# Minibinder variants against Lipopolysaccharide-assembly

The target is the Lipopolysaccharide-assembly protein from Phycisphaerae.

Target sequence: MIRLSLVFSTIWFTLFSCASNPTTGYSSSSLYAKQYKSVAIPIFQNNTMNRNLEFMLTDAVVKEVQTRTPYQIIGEQYADSILIGTIKSVDLNVLSNSRTTKLVNEMLIKVVIDFEWQNLQTGRRIVGRDNFSSSALFIPSQPSSEPIEMGQFAVTQQLASDIVDQMQATW

Starting binder: NDEYSEEFYEILEKSYEELFKRYEELLREKAESGGKMSEETLELIQLFYRQLAMFEEIREKRNQ

Predicted starting complex, target first:
Amino acid sequence: MIRLSLVFSTIWFTLFSCASNPTTGYSSSSLYAKQYKSVAIPIFQNNTMNRNLEFMLTDAVVKEVQTRTPYQIIGEQYADSILIGTIKSVDLNVLSNSRTTKLVNEMLIKVVIDFEWQNLQTGRRIVGRDNFSSSALFIPSQPSSEPIEMGQFAVTQQLASDIVDQMQATW
Amino acid sequence: NDEYSEEFYEILEKSYEELFKRYEELLREKAESGGKMSEETLELIQLFYRQLAMFEEIREKRNQ
Repeated sequence: MIRLSLVFSTIWFTLFSCASNPTTGYSSSSLYAKQYKSVAIPIFQNNTMNRNLEFMLTDAVVKEVQTRTPYQIIGEQYADSILIGTIKSVDLNVLSNSRTTKLVNEMLIKVVIDFEWQNLQTGRRIVGRDNFSSSALFIPSQPSSEPIEMGQFAVTQQLASDIVDQMQATW
Repeated sequence: NDEYSEEFYEILEKSYEELFKRYEELLREKAESGGKMSEETLELIQLFYRQLAMFEEIREKRNQ
């Protein structure tokens, strides 16, 4: 059992290795829109009761933009563009016992936002998405006993990645 | 930034291990079914994969 698990683990890691090279966000993409050199990213508006989620999401988006794009993040007064958004809802669901083995209470956290990326000189929308969402898992029950903040962390990281994916697809 | 608290990394490690076990179980079920699984279950497998990949990147950055 342990040896089979290790082999399976190794194969899994190999697959993840190909996917886990984010610093190559090289963006070999000469596809970046060169006319935009900078972006302002004000704190996302939060229309939910989940306090601090907007700071967590905004920090994740800033980090993702810095890592994966050539854009400089600067103040709104000087930036070429702006990325704005609103957190509309946070939905928590217990995953069903339909997995049938090792019945563990995972929680699915889904965060729904609206966002858009605008050219600040023309006011044109570069990218906009309504009801854009990402989901993540966390395990509040034993043995992990994860706090909800772990689920919030995971989902804001996923959202940030998905937002920047939309920015990179600006053709 | 790769400086999370020690407590955060402990929680992340426990989460990673548990998610990985369940991911392995889902993959085993997929293999045993000959790939015949509901669309919802396939989407769940992808969700596990993405989250595990994200956690692995965080772990690797700490260990650099």

All structures and outcomes here come from computation, not from laboratory measurement.

## 1. L47I/M54L

Q: In binder helix 2, L47 touches target S135 and L137, and M54 touches target A154, Q157 and Q158. What does L47I/M54L do?

A: Predicted affinity rises, and this variant becomes the parent, the design that further mutations build on. I47 adds target L108 and A136, while L54 gives up Q158. Isoleucine's branching may suit the target's strands, though either mutation could be responsible.

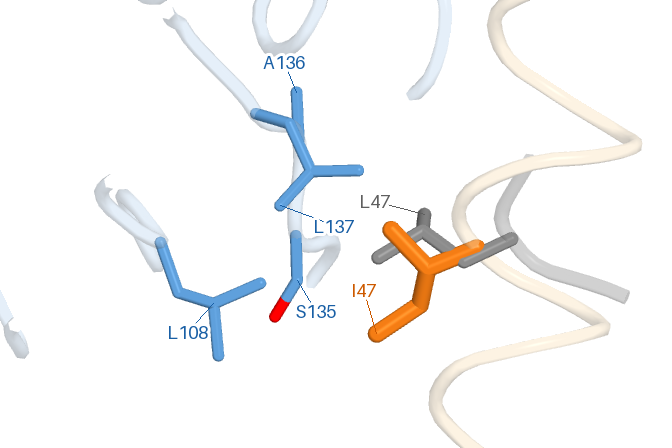
L47I beside target L108, S135, A136 and L137, with the old side chain gray, the new orange and target residues blue. These views use one predicted model apiece and draw its polar contacts as dashes; the description keeps to bonds found in a majority of the models.

## 2. Y4F/R50Q

Q: Binder loop residue Y4 rests against target F153. R50, in helix 2, hydrogen-bonds to the backbone of target Q158 and forms a salt bridge with target D162. How does Y4F/R50Q compare?

A: It is predicted to bind much more weakly. F4 retains its contact, but Q50 only grazes Q158, so losing arginine's polar interactions is the likelier cause.

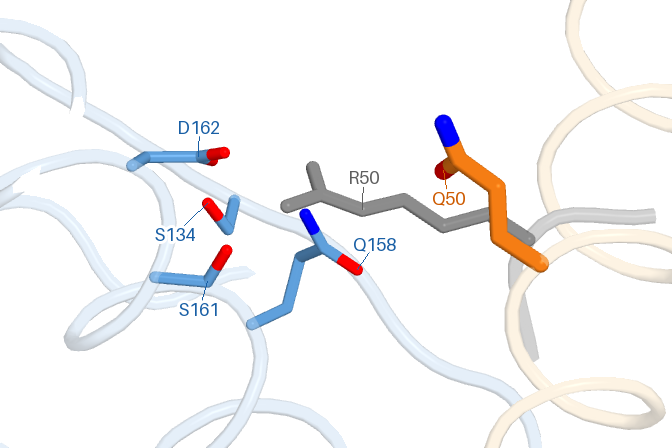
R50Q near target Q158 and D162.

## 3. N1S/I11M

Q: Binder N1 makes no lasting target contact, while I11, in helix 1, meets target S144 and M150. What follows from N1S/I11M?

A: This variant is expected to be a stronger binder and becomes the parent. The binder repositions, with M11 against target P147 and M150, and binder K14 reaching S144. Flexible methionine may fit this nonpolar patch better, though its effect is not isolated.

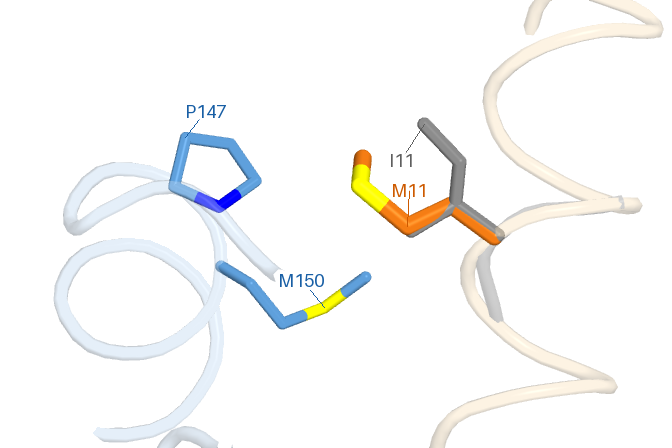
I11M with target P147 and M150, the old binder superimposed on the new pose.

## 4. F8L/K21E

Q: In binder helix 1, F8 contacts target F153, and K21 has no regular partner. How does F8L/K21E fare?

A: Predicted affinity falls sharply. L8 still reaches F153 and E21 stays free, but the binder shifts. Leucine may be a poor substitute for contact between aromatic rings, although the charge reversal could also matter.

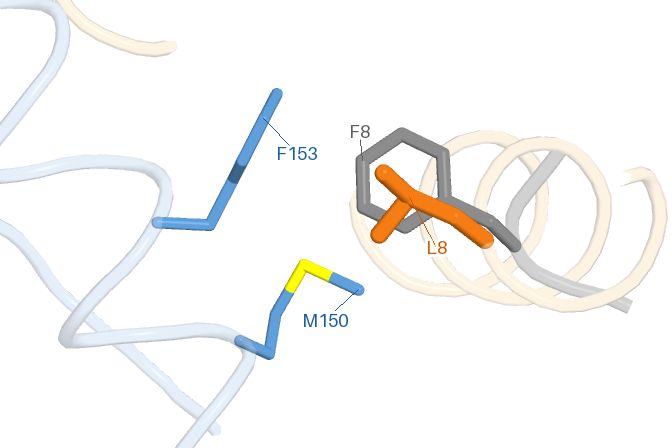
F8L beside target M150 and F153.

## 5. F8Y/M11S

Q: Binder F8 lies against target F153, and M11 against target P147 and M150. What happens with F8Y/M11S?

A: A far weaker binder is expected. It cannot be placed reliably, so its contacts are unknown. Both mutations add hydroxyls and serine removes bulk, which plausibly disfavors this hydrophobic patch.

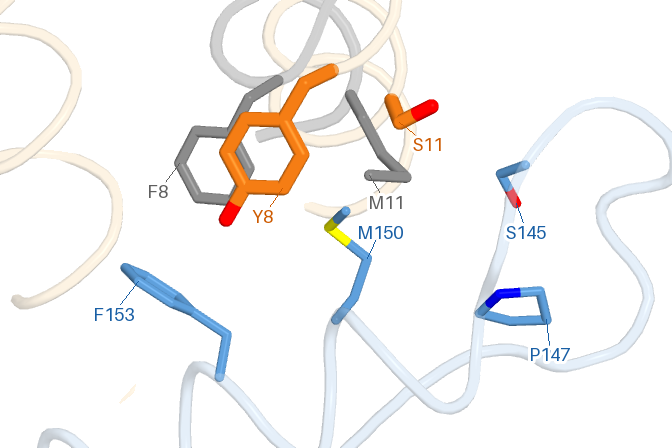
F8Y/M11S with target P147, M150 and F153.

## 6. F8V/E24R

Q: F8V/E24R replaces the binder's ring beside target F153 and a helix 1 glutamate lacking stable contacts. What is the effect?

A: Predicted affinity drops steeply, and no dependable binding position emerges. Valine may be too short to replace the ring, and it favors helices less. E24R could contribute too.

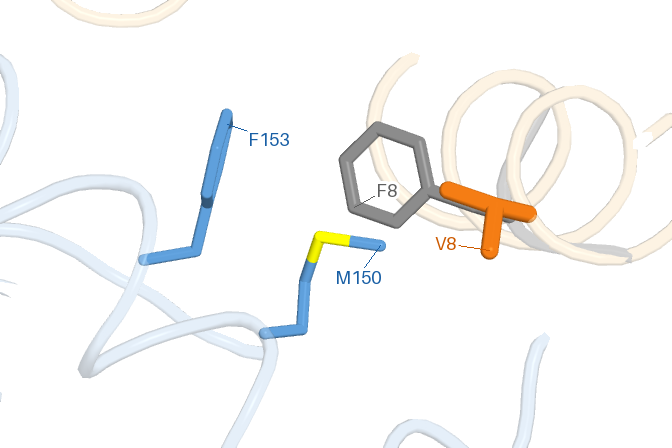
F8V superimposed on the parent's pose, near target M150 and F153.

## 7. L19A/R22E

Q: In binder helix 1, L19 covers target L137 and I139, and R22 forms a salt bridge with target E106. What does L19A/R22E bring?

A: Much weaker binding is predicted, without a trustworthy model of the complex. Alanine presumably leaves the hydrophobic pair less covered, while glutamate would face a like charge.

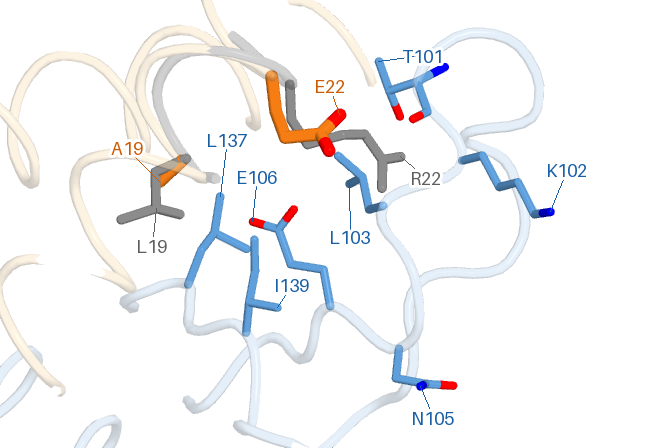
L19A/R22E with target E106, L137 and I139.

## 8. E18K/R50D

Q: Binder E18, in helix 1, touches target I139 and P143, while R50 engages target Q158 and D162. What if E18K/R50D reverses both charges?

A: Predicted affinity falls a long way. In a shifted pose, K18 hydrogen-bonds to the backbone of target S144, and D50's backbone bonds to Q158. The D162 salt bridge is gone, and repulsion between the aspartates may add to the cost.

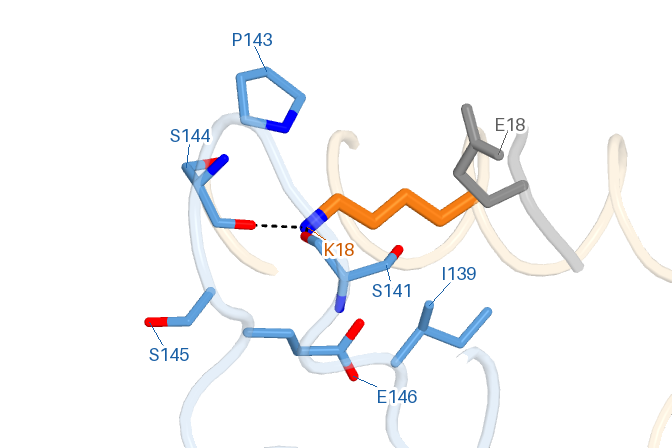
E18K near target I139, P143 and S144.

## 9. R22K/Y49I

Q: Binder R22 pairs with target E106, whereas Y49, in helix 2, has no persistent contact. How does R22K/Y49I perform?

A: It is expected to be a much weaker binder. The binder moves, and K22 touches target I139 instead of E106. Positive charge alone may not replace arginine's reach, though I49, still without contacts, could act indirectly.

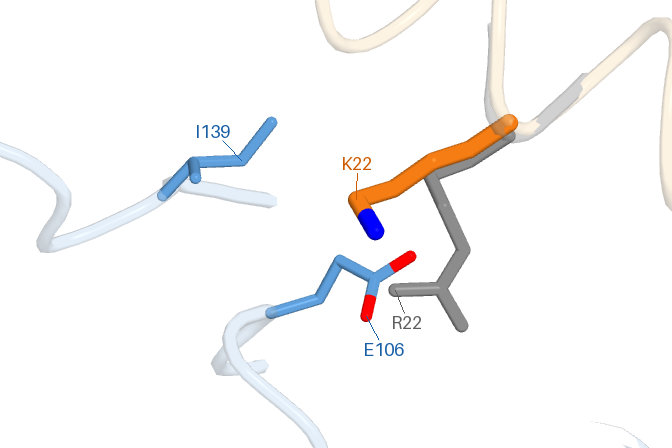
R22K with target E106 and I139, the old binder superimposed on the new pose.

## 10. E18Q/R22W

Q: Binder E18 borders target I139 and P143, and R22 bridges to target E106. What comes of E18Q/R22W?

A: The variant is predicted to bind far more weakly. Q18 keeps only I139, and W22 touches target E106 and L137 without a salt bridge. As the pose changes, binder S15 loses its hydrogen bond to target E146. Added bulk apparently cannot offset these polar losses.

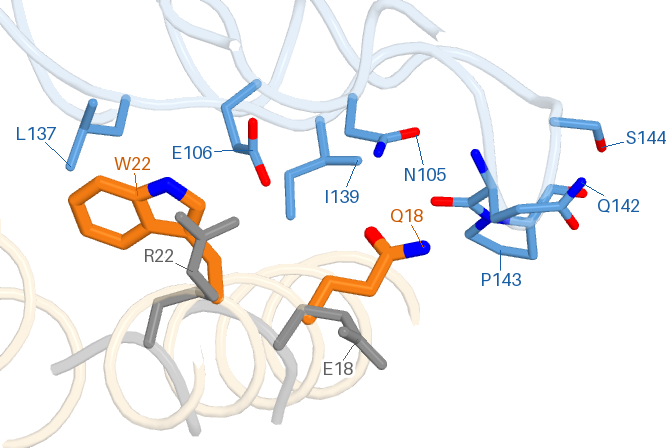
E18Q/R22W beside target E106, L137, I139 and P143.

## 11. F20W/R50K

Q: Binder F20, in helix 1, lacks a consistent partner, while R50 holds target Q158 and D162. Where does F20W/R50K lead?

A: Predicted affinity falls. W20 gains no contact, and K50 merely brushes Q158 without bridging to D162. The decline is milder than with the preceding R50 variants, perhaps because the positive charge remains.

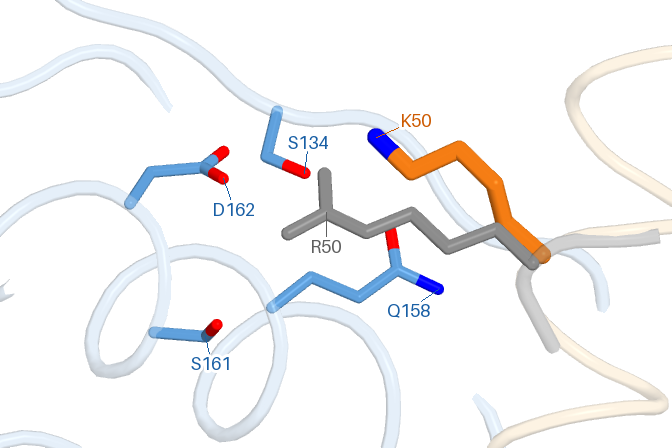
R50K near target Q158 and D162.

## 12. E17Y/L52F

Q: Neither binder E17, in helix 1, nor L52, in helix 2, reliably touches the target. What does E17Y/L52F do?

A: A much weaker binder is predicted. Neither new residue engages the target, yet the binder settles differently. The contacts do not explain so large a loss.

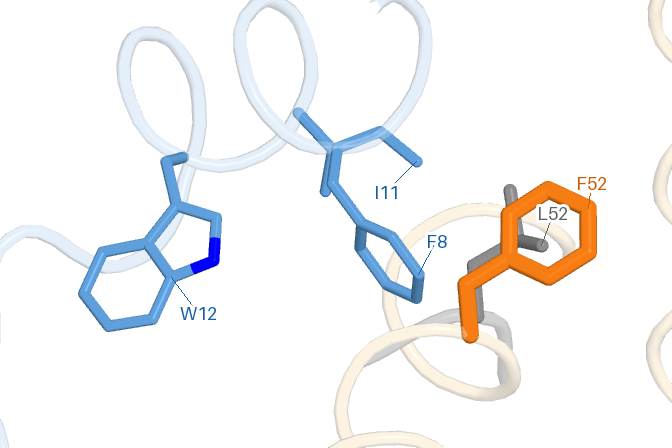
Binder mutation L52F with the target's own F8, I11 and W12.

## 13. L12M/T41S

Q: Binder L12, in helix 1, skims target M150, and T41, in helix 2, has no stable contact. How does L12M/T41S compare?

A: It is predicted to bind more tightly and becomes the parent. Contacts at both positions are unchanged. Elsewhere, binder E29 gains a salt bridge with target R99, and binder M11 and F48 reach target E146 and L95, respectively. The benefit may therefore be indirect.

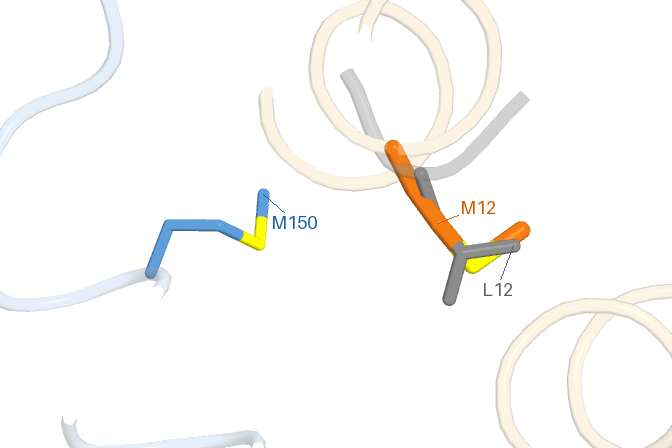
L12M beside target M150.

## 14. Y4K/R50T

Q: Binder Y4 leans on target F153, and R50 links to target Q158 and D162. What results from Y4K/R50T?

A: Predicted affinity declines greatly, and the binder's placement is uncertain. Removing an aromatic contact and a salt bridge together probably weakens separate parts of the interface.

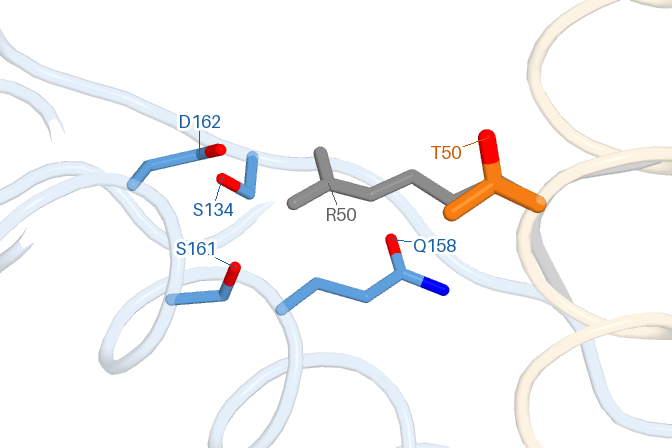
R50T superimposed on the parent's pose, near target Q158 and D162.

## 15. F48W/R50H

Q: In binder helix 2, F48 contacts target L95, E106 and L137, while R50 meets target Q158 and D162. How does F48W/R50H fare?

A: It is expected to bind much more weakly. W48 keeps the same neighbors, but H50 hardly reaches Q158. The salt bridges to D162 and from binder E29 to target R99 both disappear, which may explain the decline.

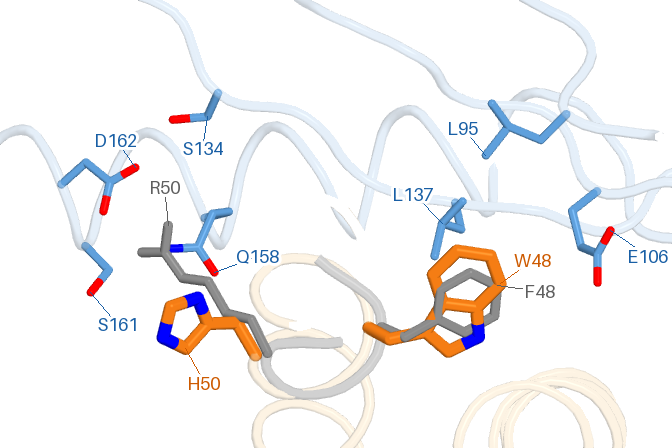
F48W/R50H with target L95, E106, L137, Q158 and D162.

## 16. R22Q/I47F

Q: Binder R22 now touches target E106 without a salt bridge, and I47 nestles against target L108, S135, A136 and L137. What follows from R22Q/I47F?

A: Predicted affinity plunges, with no convincing bound arrangement. Phenylalanine may crowd the target's strands, while glutamine removes a favorable charge near E106.

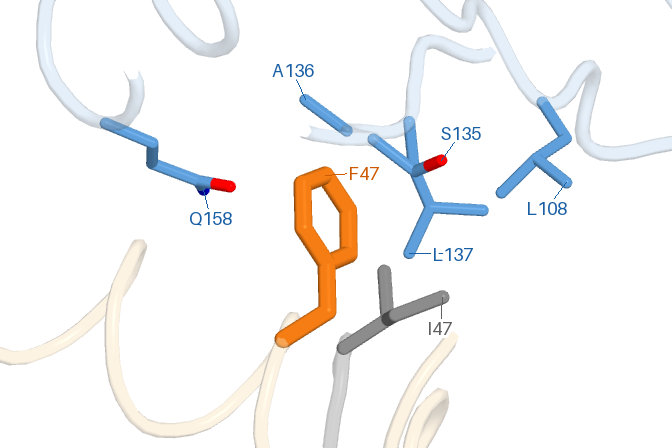
I47F superimposed on the parent's pose, beside target L108, S135, A136 and L137.

## 17. F8L/Q51E

Q: Binder F8 touches target M150 and F153. Q51, in helix 2, contacts target L137 and A154 and hydrogen-bonds to the L137 backbone. What happens with F8L/Q51E?

A: The variant is expected to be a far weaker binder, and its contacts cannot be modelled reliably. Charged glutamate cannot donate a hydrogen bond as glutamine can, which may matter. However, F8L also accompanies a large predicted loss in variant 4, so Q51E's share is unclear.

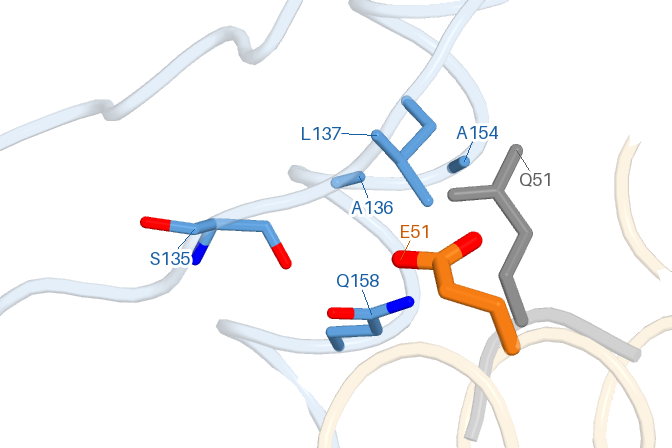
Q51E superimposed on the parent's pose, near target L137 and A154.

## What the predictions favor

The best design is variant 13, which carries N1S/I11M/L12M/T41S/L47I/M54L and is predicted to bind far more tightly than the starting binder.

Final binder: SDEYSEEFYEMMEKSYEELFKRYEELLREKAESGGKMSEESLELIQIFYRQLALFEEIREKRNQ

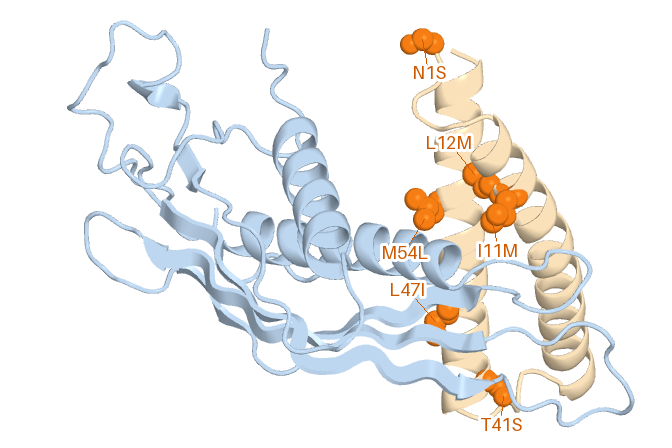
The final complex, with the target pale blue, the binder pale orange and side chains that differ from the start as orange spheres.

The predictions favor a hydrophobic binder face: aromatic Y4 and F8 against target F153, flexible M11 against target P147 and M150, and L19, I47 and F48 around target L137. Aliphatic L54 covers target A154.

They also favor specific polar partners: binder R50 for target Q158 and D162, binder R22 near target E106, and the amide of binder Q51 for the target L137 backbone.

Changes to avoid include replacing either arginine, even with lysine, making position 8 smaller or more polar, shrinking L19 and enlarging I47. Positions without direct contacts are not automatically safe to alter. Because every variant pairs mutations, these preferences remain inferences, best supported at binder positions 8, 22 and 50.